# Shaping a nanobody against a nucleotidyl transferase domain

The starting design is a 126-residue nanobody that engages its target mainly through CDR2 and CDR3. The target is a polymerase nucleotidyl transferase domain-containing protein from Thermotogae. All structures here are computed, and each reported effect reflects how favorable a predicted interface looks, with nothing measured.

Target: MNTLEDILSKLSGKLVELKEEYKVKTIGVFGSYARNSYTESSDVDILVDFEQTPDLFEFIRLKNNLASLLEKRVDLVTRNALRKDYEDRVLCEVKYIS

Starting nanobody: QVQLQESGGGLVQAGGSLTLSCAVSGLTSSIYAVGWFRQAPGKEREFVAAIIWIDGETYYTDSVKGRFTISRDNAKNTVFLQMNSLKPEDTAVYYCAAQILDYGFRVRYSDDYAYWGQGTQVTVSS

This is the structural model for those sequences.
Amino acid sequence: MNTLEDILSKLSGKLVELKEEYKVKTIGVFGSYARNSYTESSDVDILVDFEQTPDLFEFIRLKNNLASLLEKRVDLVTRNALRKDYEDRVLCEVKYIS
Amino acid sequence: QVQLQESGGGLVQAGGSLTLSCAVSGLTSSIYAVGWFRQAPGKEREFVAAIIWIDGETYYTDSVKGRFTISRDNAKNTVFLQMNSLKPEDTAVYYCAAQILDYGFRVRYSDDYAYWGQGTQVTVSS
Repeated sequence: MNTLEDILSKLSGKLVELKEEYKVKTIGVFGSYARNSYTESSDVDILVDFEQTPDLFEFIRLKNNLASLLEKRVDLVTRNALRKDYEDRVLCEVKYIS
Repeated sequence: QVQLQESGGGLVQAGGSLTLSCAVSGLTSSIYAVGWFRQAPGKEREFVAAIIWIDGETYYTDSVKGRFTISRDNAKNTVFLQMNSLKPEDTAVYYCAAQILDYGFRVRYSDDYAYWGQGTQVTVSS
């Protein structure tokens, strides 16, 4: 079972690749892992913002690379994808690594 | 800028099978996921299944796991929902919907889908 700390540590180990290859500006974890309410079947919710908007193939590639790294299903979410009705909750709970 | 058209609904006896199709057109390069939702009379719309457009990852609600299969025909921009072992409780209008990258992220939640088809009726008789 991966804790929030384990997830943040694995992401930090990839930070150079994330910034250089994928043009990631910020990246953090939200949702059940950030609230410590996850189960073994919980997806890892990752909030990302980019210096340059990737195309959909690059976005999916990043999602799949993170899922492989974390050995969990990943919901990779851009800042612009957050709907108004839950945006504030996500931004209040997110734990950033950068 | 994305259009979705469902087909394949109809009347089927319990235990039977039915395949729904969702033809996707327009700006398909923007699509992150295609999902199937259903709504029975007097009930809220509920998630059934979804497929991530490019990599084919699939999601199912628990009540349909092992009975329903979502798939995509890459050549035709068509998503299918194969429904086996149908039960009267599966009776509903079935909608396909498209989620785009910068509008929502929750593949299981109807509010996070930007484009919707008009629906196709599935009726399962006992």

Numbering runs sequentially along each chain, without an antibody scheme. The binder's Tyr32 (CDR1), Ile54 (CDR2) and Leu101 (CDR3) cover a hydrophobic helix face made of target Leu56, Phe57, Phe59 and Ile60. Binder Asp55 and Glu57 meet target Lys63, Asn64 and Arg73, while CDR3 lies along the target's strand and loop from Val77 to Tyr86. This design is the current lead as the rounds begin.

## Round 1: F105P

Q: What does F105P, in CDR3, do?

A: It makes a far poorer predicted binder and is dropped. Phe105 nestles among target Phe30, Val77, Leu82 and Tyr86, whereas the proline variant cannot be placed reliably. Proline probably leaves that hydrophobic patch uncovered, and it may also distort the loop.

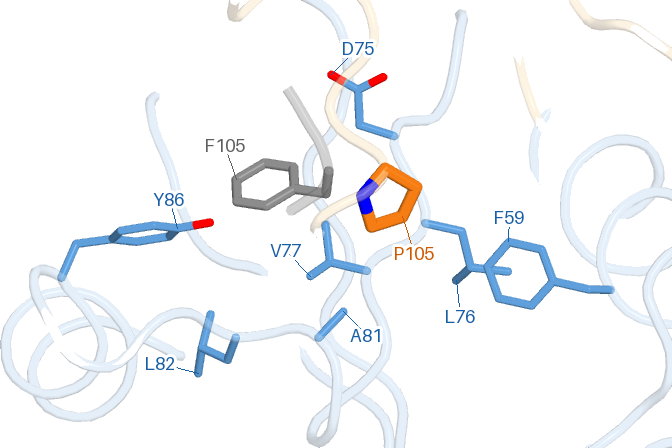
F105P near target Val77, Leu82 and Tyr86, with the old side chain gray, the new one orange and target residues blue. Only one of the repeated predictions is pictured each time, with dashes for its possible hydrogen bonds; some don't hold up in repeat predictions, and the text doesn't count them.

## Round 2: I31L, Y32L, Y103R

Q: How do I31L and Y32L in CDR1 fare alongside Y103R in CDR3?

A: They come out far behind in the prediction, so the lead stands. Ile31 only grazes target Leu56, but Tyr32 rests on target Phe59 and Ile60, and Tyr103 on target Arg83. No dependable complex emerges. Losing the rings, or setting arginine beside arginine, could be responsible.

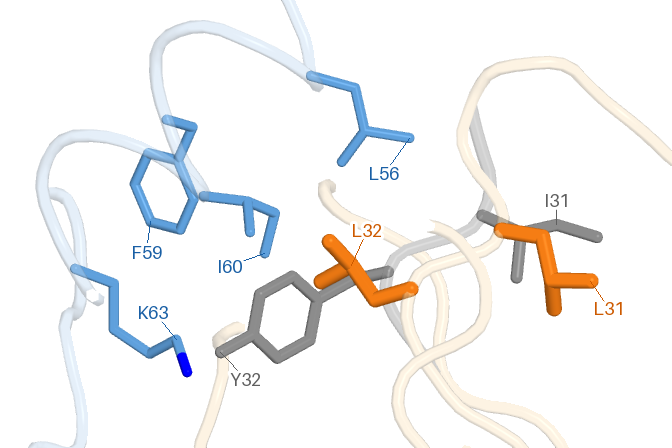
Y32L and I31L with target Leu56, Phe59 and Ile60.

## Round 3: I54L

Q: What follows from I54L in CDR2?

A: The predicted effect is neutral, and the lead keeps isoleucine. Both side chains touch target Leu56, Phe57 and Ile60, suggesting that this greasy surface accepts either branching pattern.

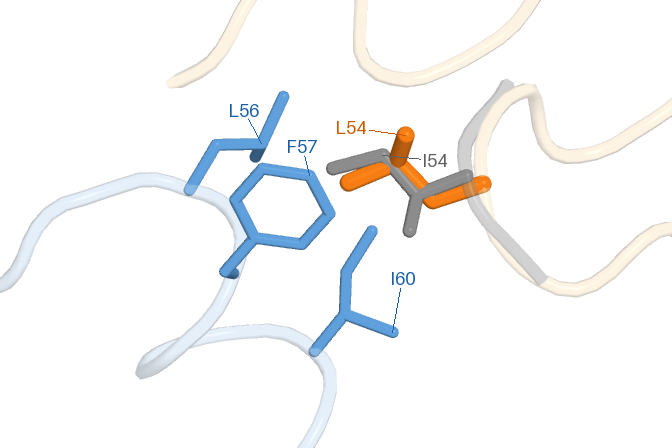
I54L with target Leu56, Phe57 and Ile60.

## Round 4: Y59S

Q: And Y59S, further along CDR2?

A: It is expected to hurt badly and is discarded. The binder's Tyr59 lies against target Arg73, and with serine the binding mode becomes uncertain. An aromatic face makes a good partner for arginine, and serine is probably too small to substitute.

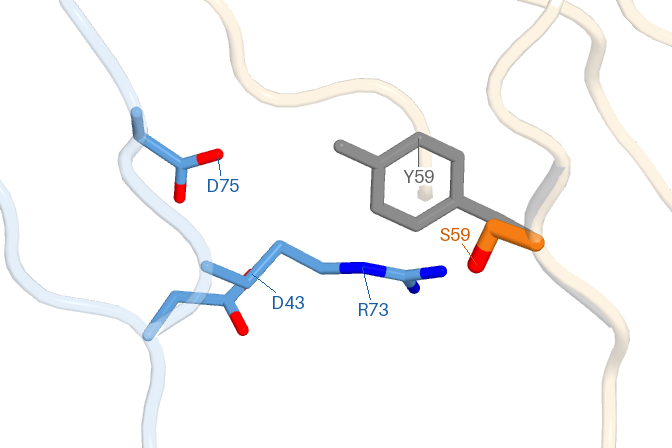
Y59S, overlaid on the earlier pose, with target Asp43, Arg73 and Asp75.

## Round 5: F105Y

Q: What happens when F105Y adds a hydroxyl to the CDR3 ring?

A: The variant is a better predicted binder and becomes the current lead. Tyrosine keeps phenylalanine's neighbors, target Phe30, Val77, Leu82 and Tyr86. No new hydrogen bond appears, so the contacts leave the gain unexplained.

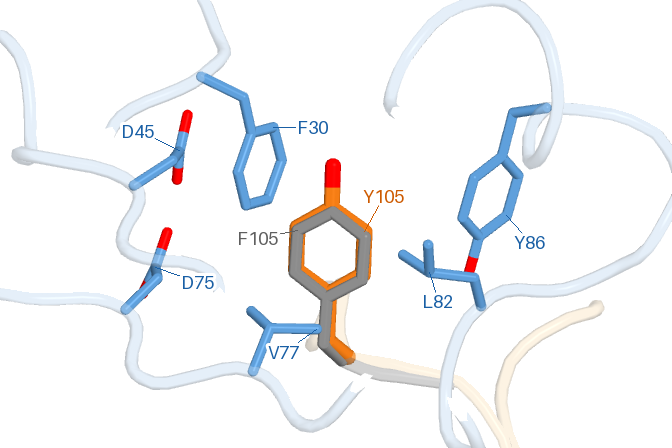
F105Y with target Phe30, Val77, Leu82 and Tyr86.

## Round 6: E57D, Y59W, D111E

Q: What comes of E57D and Y59W in CDR2, with D111E in CDR3?

A: The predicted effect is negative, and the set is not kept. Binder Glu57 forms salt bridges with target Lys63 and Arg73, while Asp57 holds only Arg73. Trp59 meets Arg73 as tyrosine does, and Glu111 trades proximity to target Asp85 for a faint touch on Arg83. Binder Tyr32 also loses target Phe59, and binder Asp55 its hydrogen bond to Asn64. No single mutation can be blamed.

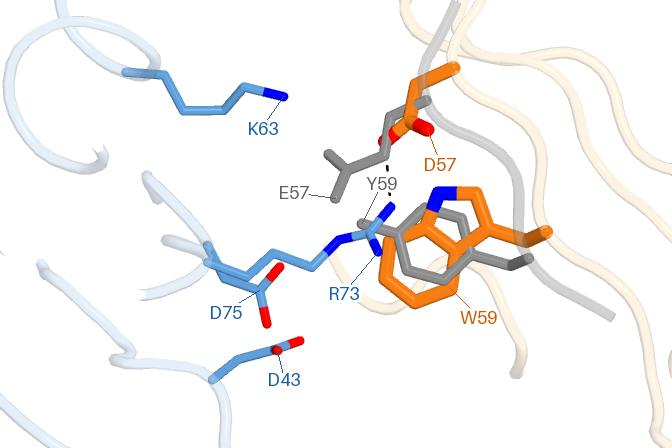
E57D and Y59W with target Asp43, Lys63 and Arg73.

## Round 7: Y105M

Q: How does a flexible side chain, Y105M, compare with the ring?

A: It comes out behind in the prediction, so Tyr105 stays. Methionine keeps target Val77 but exchanges Phe30, Leu82 and Tyr86 for Phe59 and Ala81. Binder Asp102 and Gly104 lose their hydrogen bonds to target Thr78 and Ala81, although binder Thr58 gains one to Arg73 and Arg108 pairs with Asp43. With proline also faring poorly, the site appears to prefer an aromatic ring.

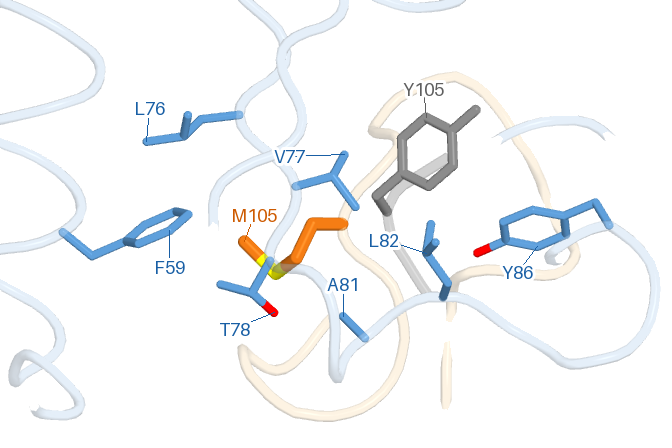
Y105M with target Phe59, Val77, Ala81 and Tyr86.

## Round 8: D111E

Q: What does D111E do by itself?

A: It is predicted to be harmless but no help, and is not adopted. Binder Asp111 sits near the like charge of target Asp85, while glutamate just brushes Arg83. That apparent repulsion may cost little.

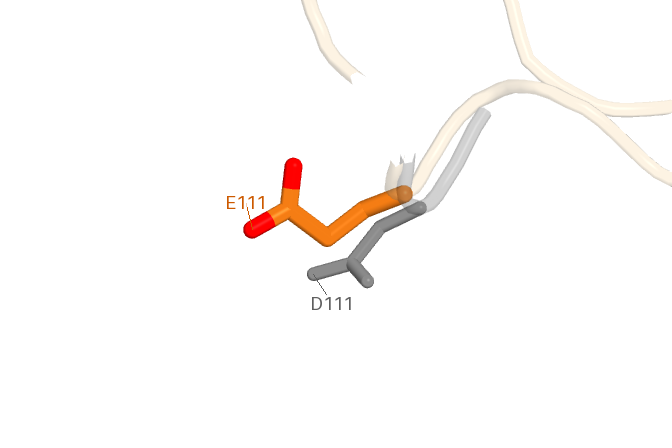
D111E, with no target residue near enough to draw.

## Round 9: S30T, D102E, Y103N

Q: What about S30T in CDR1, plus D102E and Y103N in CDR3?

A: The trio is predicted to be very harmful and is set aside. In the lead, Ser30 skims target Leu56, Asp102 hydrogen-bonds to target Thr78 and touches Asn80, and Tyr103 leans on and hydrogen-bonds to target Arg83. The variant has no trustworthy placement. As in round 2, the Tyr103 ring is gone, but other mutations again cloud the cause.

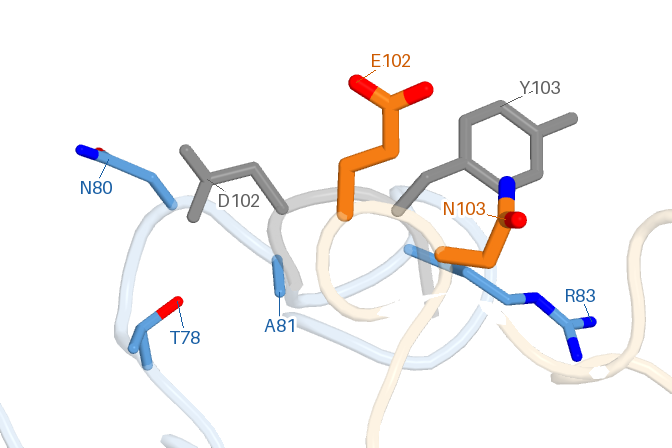
Y103N and D102E with target Thr78, Asn80 and Arg83.

## Round 10: E57K, G104S, R106Q

Q: Where do E57K in CDR2 and G104S and R106Q in CDR3 take the design?

A: Far behind in the prediction, leaving the lead unchanged. Glu57 pairs with target Lys63 and Arg73, Gly104 makes a backbone hydrogen bond with target Ala81, and Arg106 lies against target Tyr86. The variant finds no convincing fit. Lysine facing positive charges is a plausible liability, though either CDR3 mutation could suffice.

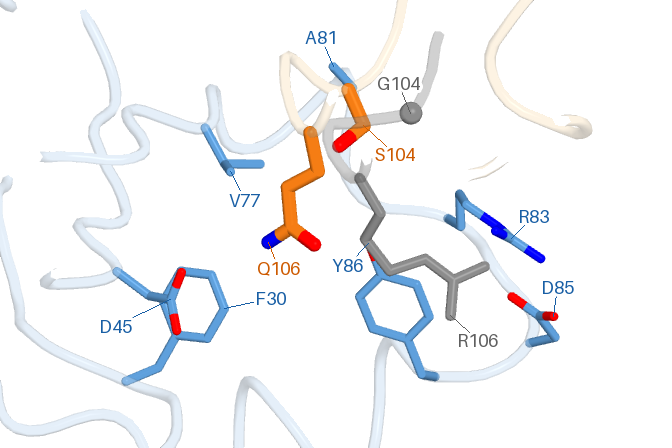
G104S and R106Q with target Ala81, Arg83 and Tyr86.

## Round 11: Y59W, L101P, V107I

Q: How does Y59W do in the company of L101P and V107I, both in CDR3?

A: This combination comes out ahead in the prediction and is the new lead. Trp59 spreads beyond target Arg73 to Asp43, Val74 and Asp75. Pro101 touches target Leu56, where leucine touched Phe59. Ile107 makes a backbone hydrogen bond to target Asp75, where valine had no steady contact.

Binder Thr58 and Tyr103 gain backbone hydrogen bonds to target Arg73 and Arg83, and Tyr105 reaches target Phe59. Binder Asp55 lets go of Lys63, and Asp102 of Thr78 and Asn80. Broader contact along the target's strand may explain the gain, but the credit belongs to the set.

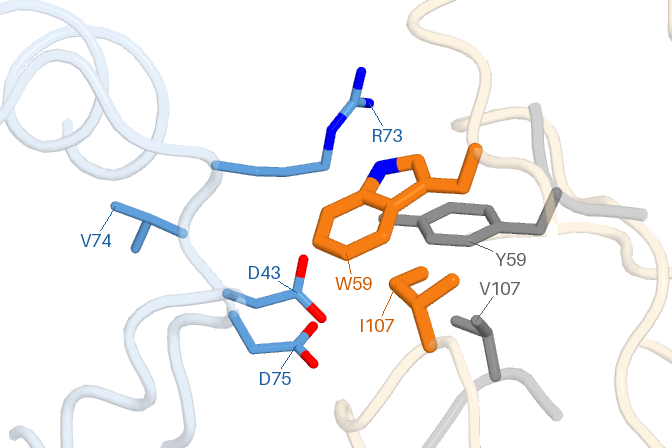
Y59W and V107I with target Asp43, Arg73, Val74 and Asp75.

## Round 12: E57D

Q: What does E57D do alone in this lead?

A: Its predicted effect is positive, and it is carried forward. The shorter acid keeps the salt bridge to target Arg73 and gives up Lys63, while binder Asp112 slips off target Tyr86. These losses do not account for an improvement. Both E57D and Y59W were in the unsuccessful set of round 6, so a group's result need not apply to its members.

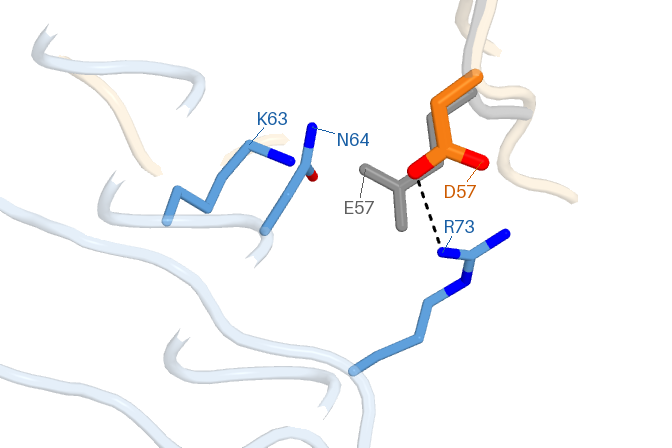
E57D with target Lys63, Asn64 and Arg73.

## Round 13: G104S

Q: And G104S on its own?

A: It yields a much poorer predicted binder and is rejected. Gly104 now has only slight contact with target Ala81, yet serine leaves the complex poorly defined. The loop may need glycine's backbone freedom, or lack room for a side chain.

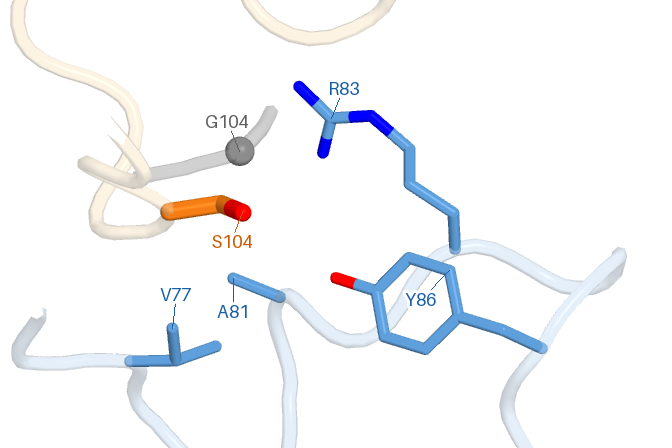
G104S with target Val77, Ala81 and Arg83.

## Round 14: R106N

Q: What is the effect of R106N in CDR3?

A: It is expected to hurt greatly, so arginine stays. Arg106 rests on and hydrogen-bonds to target Tyr86, despite the nearby positive Arg89. Asparagine instead touches target Val77 and hydrogen-bonds to Thr78. Binder Tyr105 leaves Val77 for the backbone of target Pro54 and Asp55, binder Tyr103 stops leaning on Arg83, and binder Asp55 loses Asn64. The loop seems to shift, and its new hydrogen bonds do not compensate.

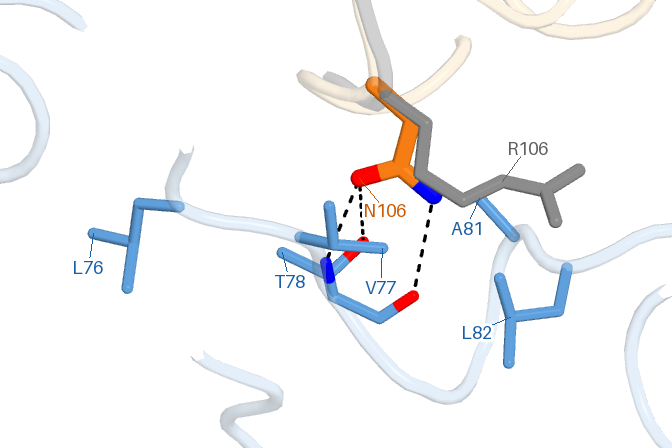
R106N, with the old binder overlaid on the new pose, near target Val77 and Thr78.

## Round 15: R106S

Q: How does R106S fare at the same position?

A: The predicted effect is strongly negative, and the lead holds. No reliable arrangement replaces the one in which Arg106 meets target Tyr86. Serine, like asparagine, probably lacks the reach and the cationic group that suit that ring.

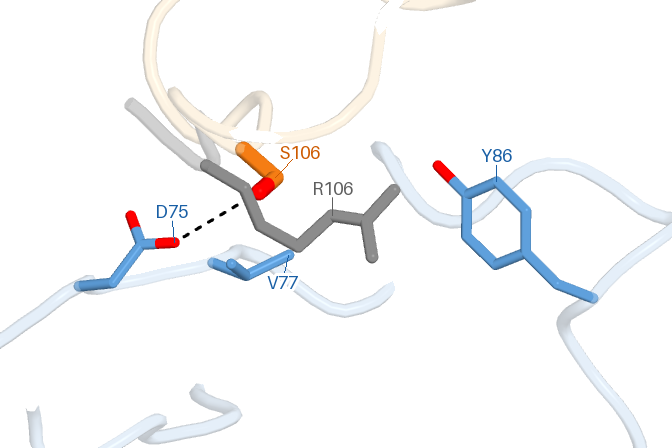
R106S with target Asp75, Val77 and Tyr86.

## Round 16: Y32F, W59H, D111Y

Q: What results from Y32F, W59H and D111Y, one in each CDR?

A: The variant is a far poorer predicted binder and goes no further. In the lead, Tyr32 covers target Phe59 and Ile60, Trp59 spans target Asp43, Arg73 and Val74, and Asp111 lies near target Asp85. The variant cannot be positioned with confidence. Shrinking Trp59 is one suspect, but nothing isolates it.

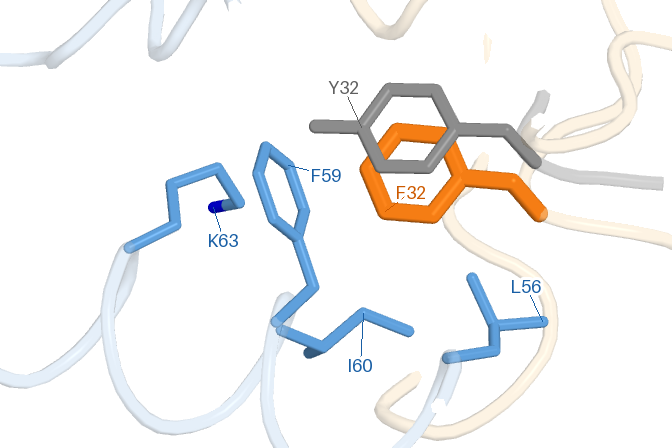
Y32F with target Leu56, Phe59 and Ile60.

## Round 17: G104Y

Q: What does G104Y make of the spot beside target Ala81?

A: It is predicted to be severely harmful, and glycine remains. Glycine's light touch on Ala81 gives way to an unresolved binding mode. Since small serine and large tyrosine both fare badly, the difficulty may be having any side chain here.

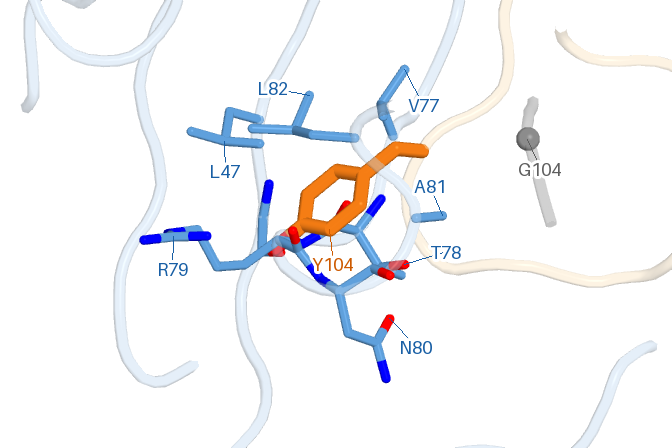
G104Y, overlaid on the earlier pose, with target Val77, Thr78, Ala81 and Leu82.

## Round 18: R108F

Q: What happens with R108F in CDR3?

A: It falls far behind in the prediction and is not retained. Arg108 forms a salt bridge with target Asp43 while sitting near target Arg73, and phenylalanine gives no credible complex. The salt bridge presumably matters more than the neighboring like charge.

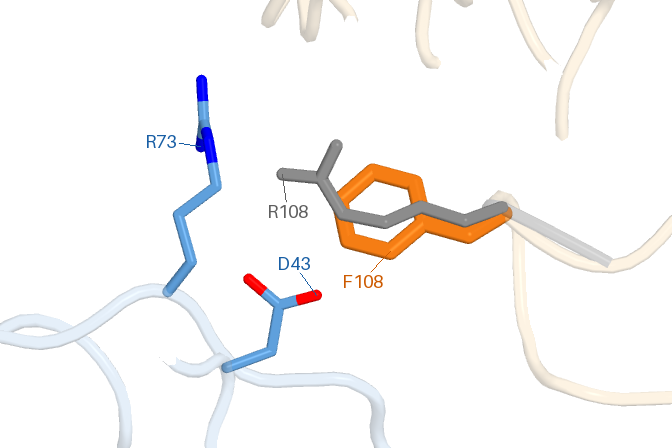
R108F, overlaid on the earlier pose, with target Asp43 and Arg73.

## The resulting design

The best design is the lead from round 12, carrying E57D, Y59W, L101P, F105Y and V107I. It is a far better predicted binder than the start, with a confidently modelled interface.

Final nanobody: QVQLQESGGGLVQAGGSLTLSCAVSGLTSSIYAVGWFRQAPGKEREFVAAIIWIDGDTWYTDSVKGRFTISRDNAKNTVFLQMNSLKPEDTAVYYCAAQIPDYGYRIRYSDDYAYWGQGTQVTVSS

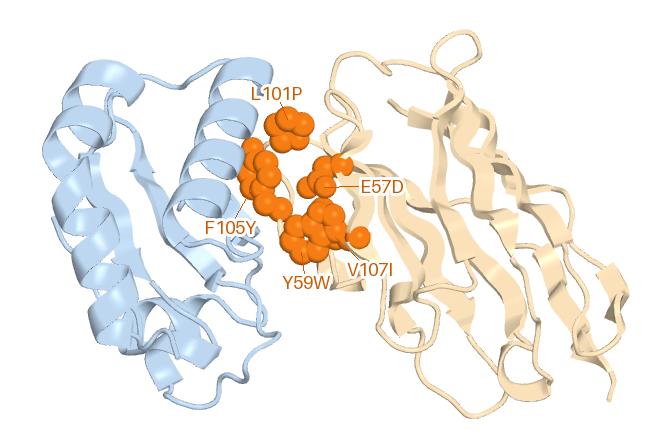
The whole final complex, with the target pale blue, the binder pale orange and side chains that differ from the start as orange spheres.

## What the predictions favor

The predictions favor hydrophobic cover for the target's Leu56, Phe57, Phe59 and Ile60, supplied by binder Tyr32, Ile52, Ile54 and Pro101. Leucine serves equally at 54. Binder Asp55 adds a hydrogen bond to target Asn64.

Around target Arg73 and Asp43, they favor a short acid at binder position 57, a large aromatic at 59 and arginine at 108. Backbone hydrogen bonds from binder Thr58 and Ile107 to target Arg73 and Asp75 complete this region, though Trp59, Pro101 and Ile107 earn their places only as a group.

In the middle of CDR3, they favor glycine at 104, arginine at 106 against target Tyr86, and an aromatic at 105, preferably tyrosine, which ends up against target Phe59, Val77, Thr78 and Ala81. Binder Tyr103 on target Arg83 looks worth keeping, although it is never changed alone.

They disfavor a side chain at binder position 104, losing the ring at 59 or 105, short polar residues at 106, and giving up Arg108's charge to relieve an apparent repulsion.